User: The target is a bacterial DUF5615 domain-containing protein, and the binder is a nanobody.

Target sequence: MKVLFDQGTPVPLRSHISSHHVATAYELGWATLKNGELLTAAEKDGFEVLVTTDTNLRYQQNLTQRKIALVVLGTTSWPRIQKNIKAIVTAIDLATPNSYQSVSIN

Starting nanobody: EVQLVESGGGLVQPGRSLTLSCAASGFTVSDYAMGWYRQAPGKQRELVAAIRGDGIYYADSVKGRFTISRDNAKNSIYLQMNSLRPEDTALYYCARRDFYSRSMDFVWGQGTQVTVSS

Folding the sequences together gives this model.
Amino acid sequence: MKVLFDQGTPVPLRSHISSHHVATAYELGWATLKNGELLTAAEKDGFEVLVTTDTNLRYQQNLTQRKIALVVLGTTSWPRIQKNIKAIVTAIDLATPNSYQSVSIN
Amino acid sequence: EVQLVESGGGLVQPGRSLTLSCAASGFTVSDYAMGWYRQAPGKQRELVAAIRGDGIYYADSVKGRFTISRDNAKNSIYLQMNSLRPEDTALYYCARRDFYSRSMDFVWGQGTQVTVSS
């Protein structure tokens, strides 16, 4: 899949999902895009999954008509994300169009 | 031929339990990412639980109530659903994702209905 990381998603996560094509918002020049703009740009560029740490995205955006899947991480902490890598990779692998998946990170 | 066959759905009262089964043929379940999805009338399909190697994911709405498992000898995955609620009413699907696919290609079962009603 073509996977986008927003600015809040730790870049080291990329090395754990190498079976996918991963880009960051920074690499694409999208670092300043607001959530609605980011989602629109991602869909236009053929991204299938957005990985984000913005737990409020579903309350701030109308996701019902967007085909991009969302995988939401509950923290920006790389050490905590690293301890939950298997669950995160599993959620990304099974993402479907228009899905919303929140990964609980302890 | 690759096939997924779900079973174990039914009509149950709130607070009761059900076990769903997904029997796979034409491939080995441990080689793929496998998931349980559900779709209620008028709603979009959602991922409920998933298993990939020893990695497991649960949706927040079912965490602590549902358990996914894999039995390699029976080439099957299961969903144990405890403390069922009316909002769990849906058609439940088993699905497989190809690890090597660069698209969202899935193999889907036909689904098994779970209805939670008093």
């Amino acid at each position: 899949m073509k996977v986008l990381f927003d600015q809040g998603t730790p870049v080291p996560l990329r090395s754990h999902i190498s079976s996918h094509h991963v880009a960051t918002a920074y690499e694409l020049g999208w670092a300043t895009l607001k959530n609605g703009e980011l989602l629109t740009a991602a869909e236009k560029d053929g991204f299938e999954v957005l990985v984000t740490t913005d737990t409020n995205l579903r309350y701030q955006q109308n996701l019902t008509q967007r085909k991009i899947a969302l995988v939401v991480l509950g923290t920006t902490s790389w050490p905590r994300i690293q301890k939950n890598i298997k669950a995160i990779v599993t959620a990304i692998d099974l993402a479907t169009p228009n899905s919303y998946q929140s990964v609980s990170i302890n | 031929e690759v096939q997924l066959v779900e079973s174990g759905g039914g009509l149950v009262q709130p607070g009761r339990s059900l076990t769903l089964s997904c029997a796979a043929s034409g491939f080995t379940v441990s080689d793929y990412a496998m998931g349980w999805y559900r779709q209620a009338p008028g709603k979009q399909r959602e991922l409920v639980a998933a298993i990939r190697g020893d990695g497991i994911y649960y949706a927040d709405s079912v965490k602590g109530r549902f358990t996914i498992s894999r039995d390699n000898a029976k080439n099957s995955i299961y969903l144990q659903m405890n403390s069922l609620r009316p909002e769990d009413t849906a058609l439940y699907y088993c699905a497989r994702r190809d690890f090597y696919s660069r698209s969202m290609d899935f193999v889907w079962g036909q689904g098994t209905q779970v209805t939670v009603s008093s």

Where is the site?

Reply: It covers the target's helix from K86 to L94, the following loop and the strand at Q101 and S102, with M1, S19 and H20 nearby. Numbering is sequential along each chain, with no antibody scheme. All structures and outcomes here are model predictions, untested by experiment.

User: Call the best design so far the parent. Binder F99 only grazes target S19 and D93. Is F to L at position 99 an improvement or a regression?

Reply: A predicted improvement, so this design becomes the parent. L99 settles against target D93, perhaps because the smaller side chain fits more easily. Binder Y57 gains a hydrogen bond to the backbone of target S102, while binder K63 loses one to target S104.

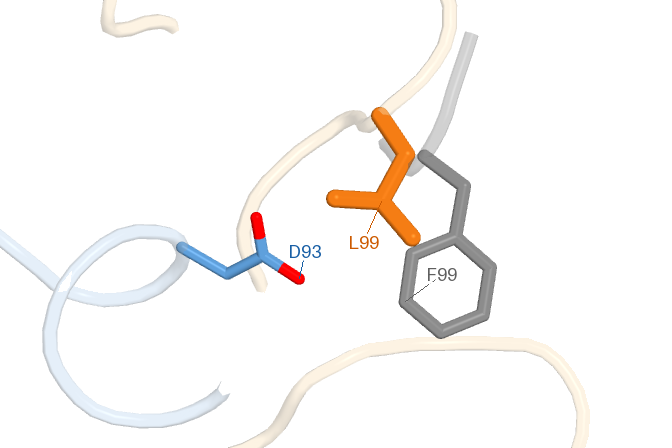
F to L at position 99, with the old side chain gray, the new one orange and target D93 blue. Only one of the repeated predictions is pictured each time, with dashes for its possible hydrogen bonds; a bond that most other predictions lack is treated as absent in the text.

User: Binder D54 forms a salt bridge with target K86. Does D to Y at position 54 gain or lose affinity?

Reply: It is predicted to lose a great deal, and no reliable pose emerges. Tyrosine is bulky and neutral, so it probably fits poorly as well as giving up the charge pair.

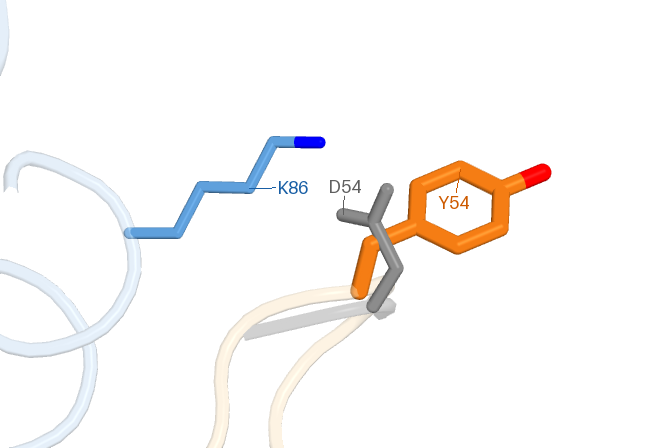
D to Y at position 54, laid onto the parent's pose beside target K86.

User: Binder A33 rests against target L94. Would A to F at position 33 hurt binding?

Reply: Yes, it's predicted to hurt badly. The nanobody cannot be placed with confidence, which suggests there is no room for a ring beside L94.

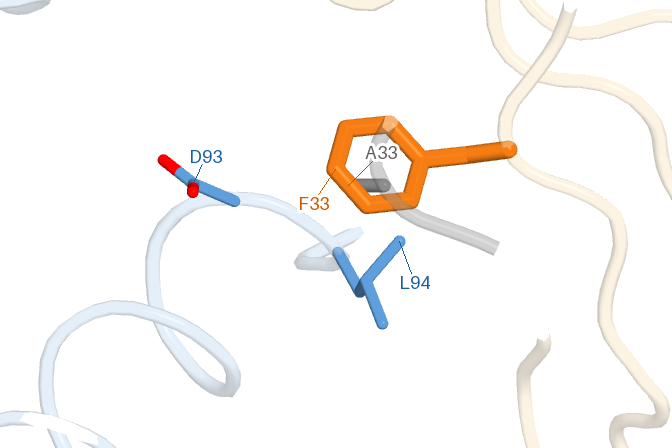
A to F at position 33, with target D93 and L94.

User: At that same contact with target L94, is A to P at position 33 an improvement or a regression?

Reply: A computed improvement, and it is carried forward. P33 touches both target D93 and L94. Binder R97 gains a hydrogen bond to the backbone of target A95, though bonds to target S102 and E48 go. Proline plausibly adds compact contact while stiffening CDR1.

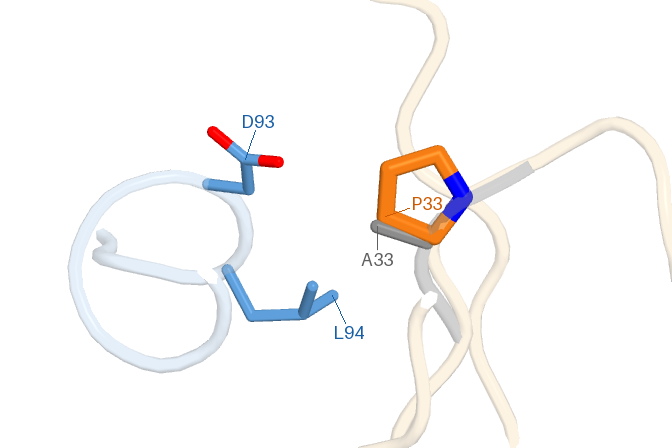
A to P at position 33, with target D93 and L94.

User: Binder I56 brushes target A87 and T90, and binder L99 meets target D93. Does I to P at position 56, with L to P at position 99, gain or lose affinity?

Reply: Predicted affinity falls sharply. Neither proline keeps a steady contact, and the pose shifts toward target L63 and Y100, separating binder Y37 from target L94. Either proline might distort its loop; this design cannot tell them apart.

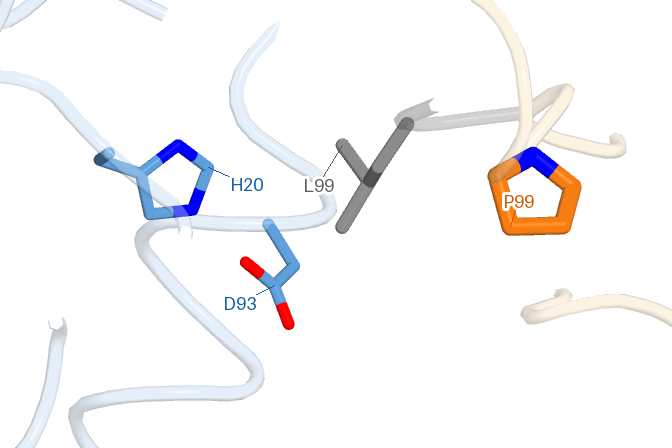
L to P at position 99, with target H20 and D93.

User: Binder M104 lies against target M1. Would M to T at position 104 hurt?

Reply: No, no real effect is predicted, and the parent stays. T104 makes no lasting target contact, so the contact with M1 seems to contribute little.

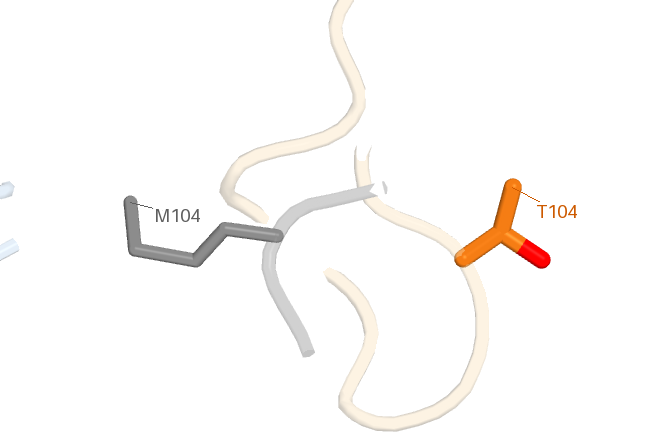
M to T at position 104, with the parent laid onto the new pose and no target residue close enough to draw.

User: Binder A50 sits against target L94. Is A to Y at position 50 an improvement or a regression?

Reply: A large predicted regression, with no dependable pose. Several binder side chains already surround L94, and tyrosine probably overfills the space.

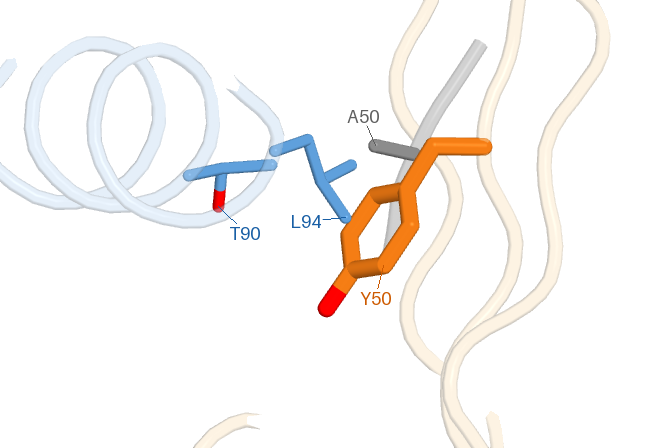
A to Y at position 50, with target T90 and L94.

User: Binder G55 skims target K86 and T90. Does G to A at position 55 gain or lose affinity?

Reply: It loses heavily in the prediction. A55 reaches target K86, but binder D54 stops packing there, and binder R52 leaves target V89 and T90. This CDR2 turn may need a backbone shape that only glycine adopts easily.

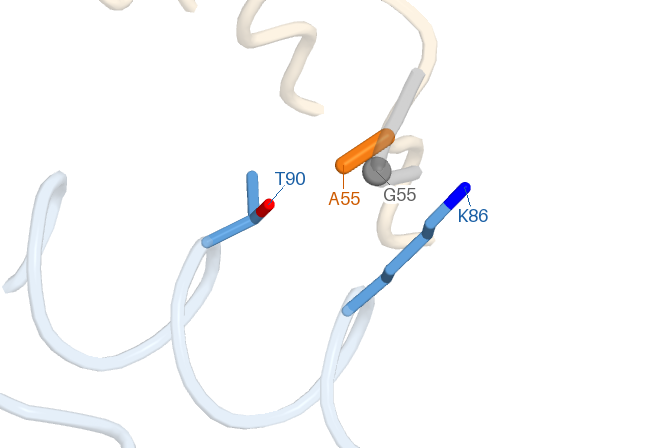
G to A at position 55, with target K86 and T90.

User: Binder Y58 has only a marginal contact with target S102. Would Y to N at position 58 hurt?

Reply: Yes, it's predicted to hurt. N58 has no stable target contact. So small a change in contacts does not explain the loss; the ring may support the nanobody's own structure.

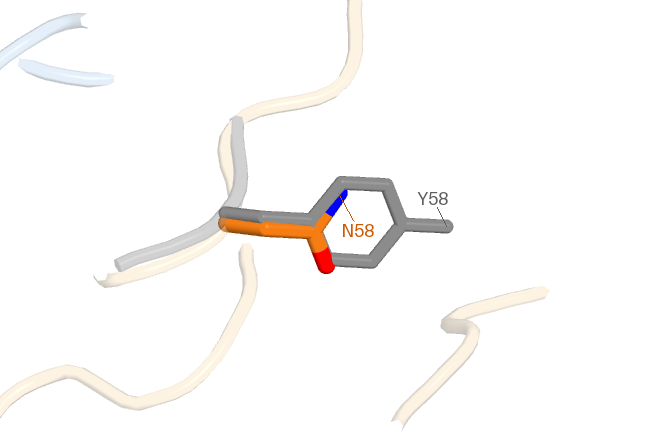
Y to N at position 58, with no target residue close enough to draw.

User: Binder D54 pairs with target K86, while binder R97 touches target M1 and hydrogen-bonds to the target backbone at D93 and A95. Is D to E at position 54, with R to V at position 97, an improvement or a regression?

Reply: A severe computed regression, without a trustworthy pose. Valine cannot make arginine's hydrogen bonds, and the longer glutamate may misplace its charge, but neither edit is isolated.

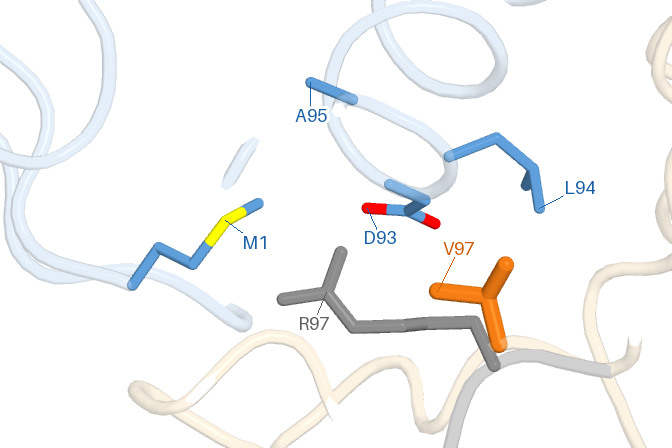
R to V at position 97, laid onto the parent's pose with target M1, D93, L94 and A95.

User: Returning to binder A50, against target L94, does A to N at position 50 gain or lose affinity?

Reply: It is expected to lose a lot, and its placement is uncertain. Asparagine and tyrosine are both larger and more polar than alanine, so this spot likely needs something small and nonpolar.

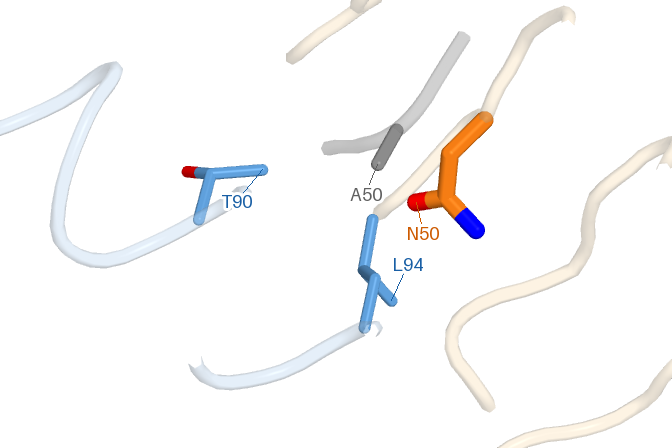
A to N at position 50, with target T90 and L94.

User: Would G to L at position 55 hurt, where the glycine just reaches target K86 and T90?

Reply: Yes, it's predicted to hurt greatly, leaving no convincing pose. As with alanine, adding a side chain probably disrupts the turn.

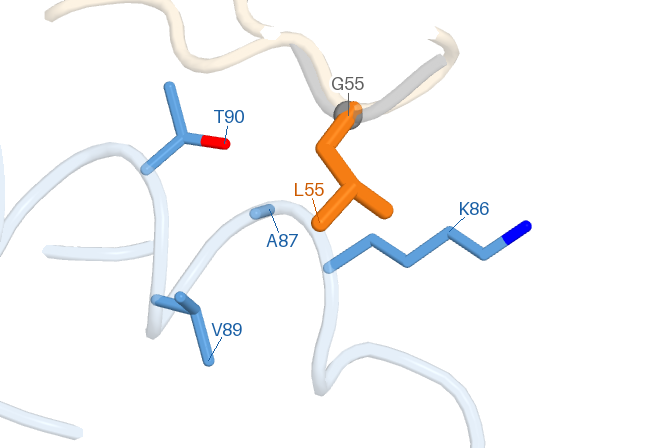
G to L at position 55, laid onto the parent's pose with target K86, A87, V89 and T90.

User: Binder Y57 lies across target T90, A91, Q101 and V103, while binder Y100 has no steady target contact. Is Y to H at position 57, with Y to D at position 100, an improvement or a regression?

Reply: A predicted improvement, and both edits join the parent. H57 keeps target A91, Q101 and V103 and adds a hydrogen bond to Q101, as does the backbone of binder L47. Binder D60 loses a bond to target S102, and binder W108 leaves target T96. The smaller polar ring may suit Q101. Binder D100 still lacks a steady contact, but could help indirectly, so neither edit gets sole credit.

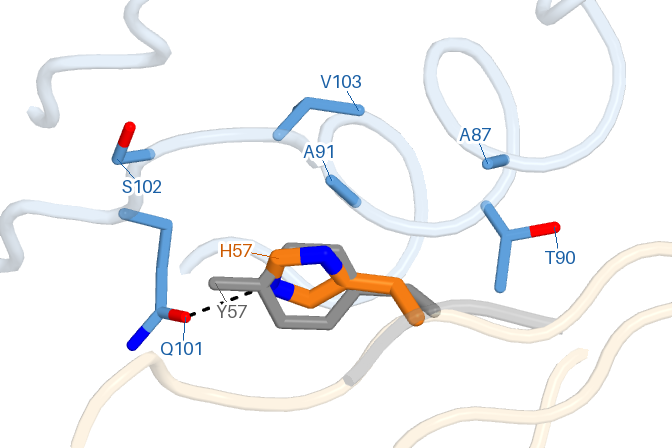
Y to H at position 57, with target A87, T90, A91, Q101, S102 and V103.

User: Binder I51 grazes target T90, and the backbone of binder G55 now hydrogen-bonds to it. Does I to L at position 51, with G to D at position 55, gain or lose affinity?

Reply: Modelled affinity drops steeply. L51 still only grazes T90, and D55 meets target K86. Binder P33 loses target D93 and binder R52 loses target V89, suggesting a disturbance beyond the edited positions.

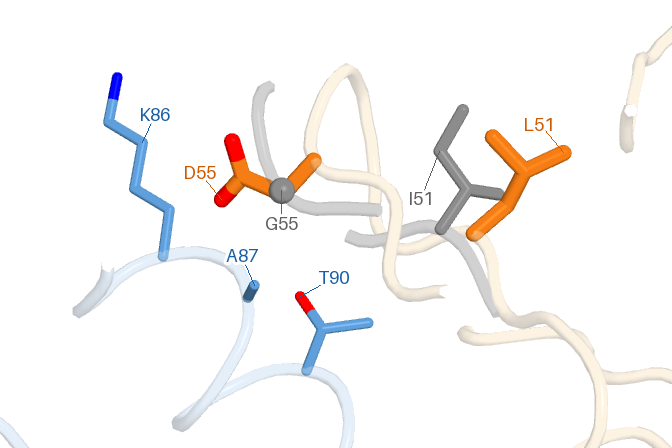
G to D at position 55 and I to L at position 51, with target K86, A87 and T90.

User: Would G to D at position 55 alone hurt, given that glycine's bond to target T90?

Reply: Yes, it's predicted to hurt badly even alone. D55 again touches target K86, but binder P33 and Y37 lose their packing against target D93 and L94, respectively. A nearby opposite charge apparently cannot make up for losing glycine.

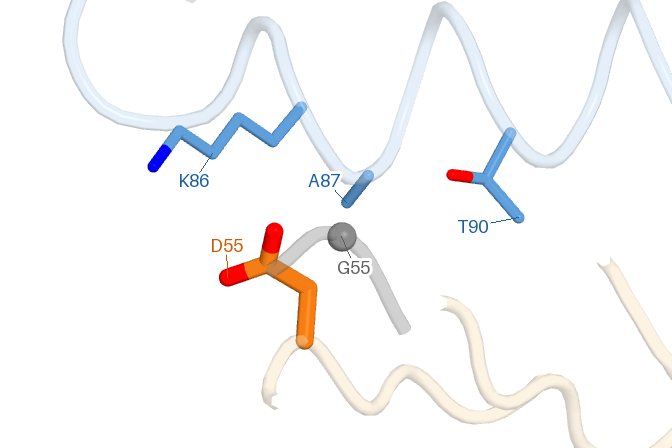
G to D at position 55, with target K86, A87 and T90.

User: Binder P33 contacts target D93 and L94. Is P to I at position 33 an improvement or a regression?

Reply: A large modelled regression. I33 hardly reaches L94, and the nanobody shifts toward target L63 and Y100. The branched side chain is probably too bulky for a close approach to the helix.

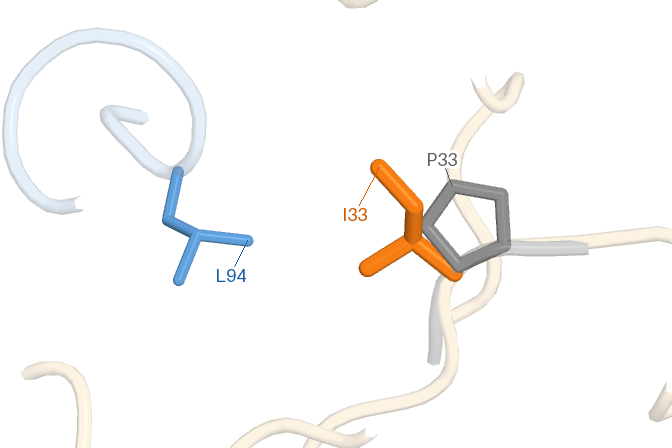
P to I at position 33 beside target L94, with the parent laid onto the new pose.

User: With binder P33 against target D93 and L94, and binder M104 against target M1, does P to N at position 33 plus M to V at position 104 gain or lose affinity?

Reply: It loses much of its predicted affinity and has no reliable pose. Position 33 is the likelier cause, since position 104 tolerates threonine, though these edits are not separated.

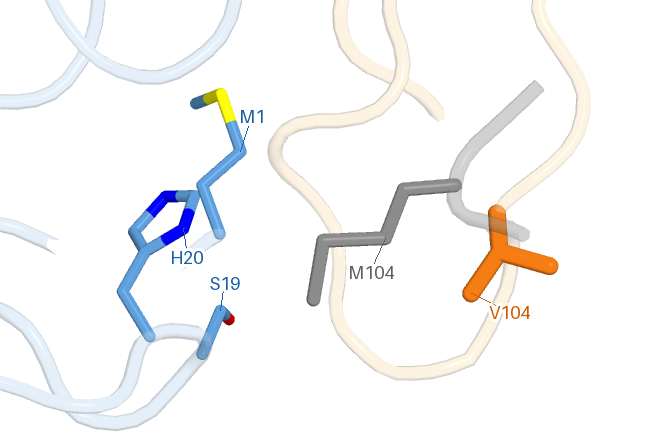
M to V at position 104, laid onto the parent's pose with target M1, S19 and H20.

User: Would P to M at position 33 hurt, at that same contact with target D93 and L94?

Reply: Yes, it's predicted to hurt severely, and no clear binding position emerges. Even a flexible nonpolar side chain seems too large here.

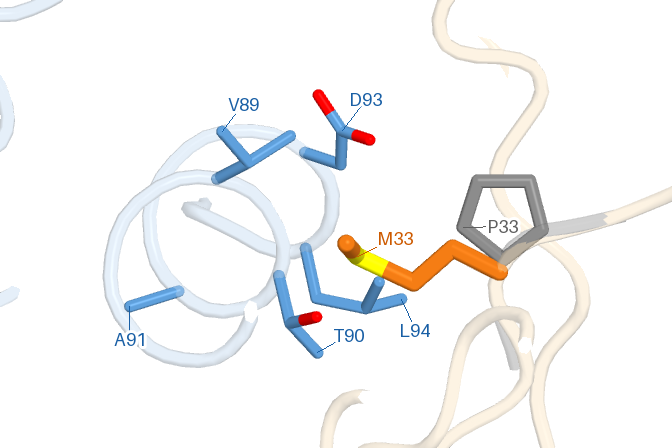
P to M at position 33, laid onto the parent's pose with target V89, T90, A91, D93 and L94.

User: Binder H57 touches target A91, Q101 and V103 and hydrogen-bonds to Q101. Is H to I at position 57 an improvement or a regression?

Reply: A major predicted regression. I57 contacts target A87, T90, A91 and Q101, but its side chain cannot hydrogen-bond. The backbone of binder Y58 picks up a bond to Q101, while binder L47 loses target L94 and Q101. A flat ring with a polar group, which tyrosine and histidine share, probably suits this surface better.

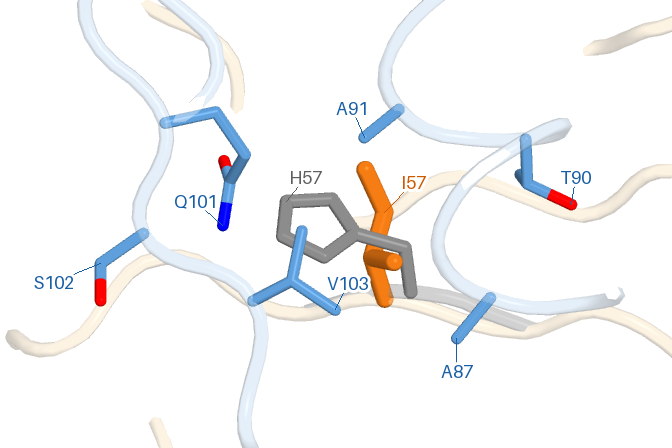
H to I at position 57, with target A87, T90, A91, Q101, S102 and V103.

User: Which design is best overall?

Reply: The one carrying A to P at position 33, Y to H at position 57, F to L at position 99 and Y to D at position 100. It is predicted to bind far better than the start, with a confidently modelled interface.

Final nanobody: EVQLVESGGGLVQPGRSLTLSCAASGFTVSDYPMGWYRQAPGKQRELVAAIRGDGIHYADSVKGRFTISRDNAKNSIYLQMNSLRPEDTALYYCARRDLDSRSMDFVWGQGTQVTVSS

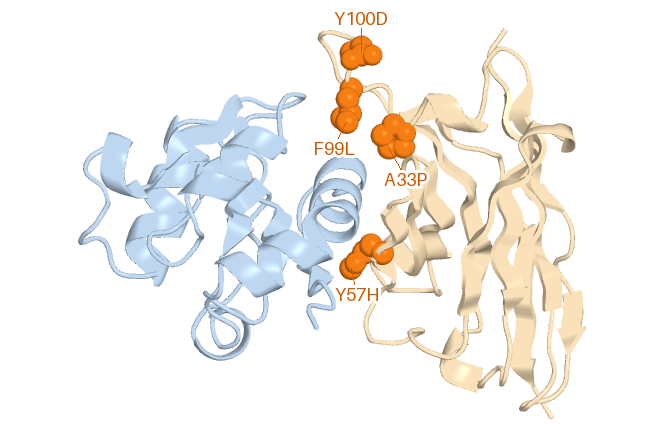
The final complex, with the target pale blue, the binder pale orange and side chains that differ from the start as orange spheres.

User: What does this target want from a binder?

Reply: The predictions favor a snug, largely nonpolar cradle for target L94, formed by binder P33, Y37, L47, A50 and F106. Position 33 does best with compact proline, and position 50 with alanine.

Polar contacts surround that core. Binder R52 and D54 form salt bridges with target D93 and K86, respectively, and binder R97 hydrogen-bonds to the target backbone at the helix's end. The predictions also favor glycine at binder position 55, a polar ring at 57 facing target Q101, tyrosine over asparagine at 58 and leucine over phenylalanine at 99. Position 104 looks more forgiving.

They argue against bulk at 33 or 50, replacing glycine 55, swapping the acid at 54 for a large neutral ring, isoleucine at 57, and paired prolines at 56 and 99.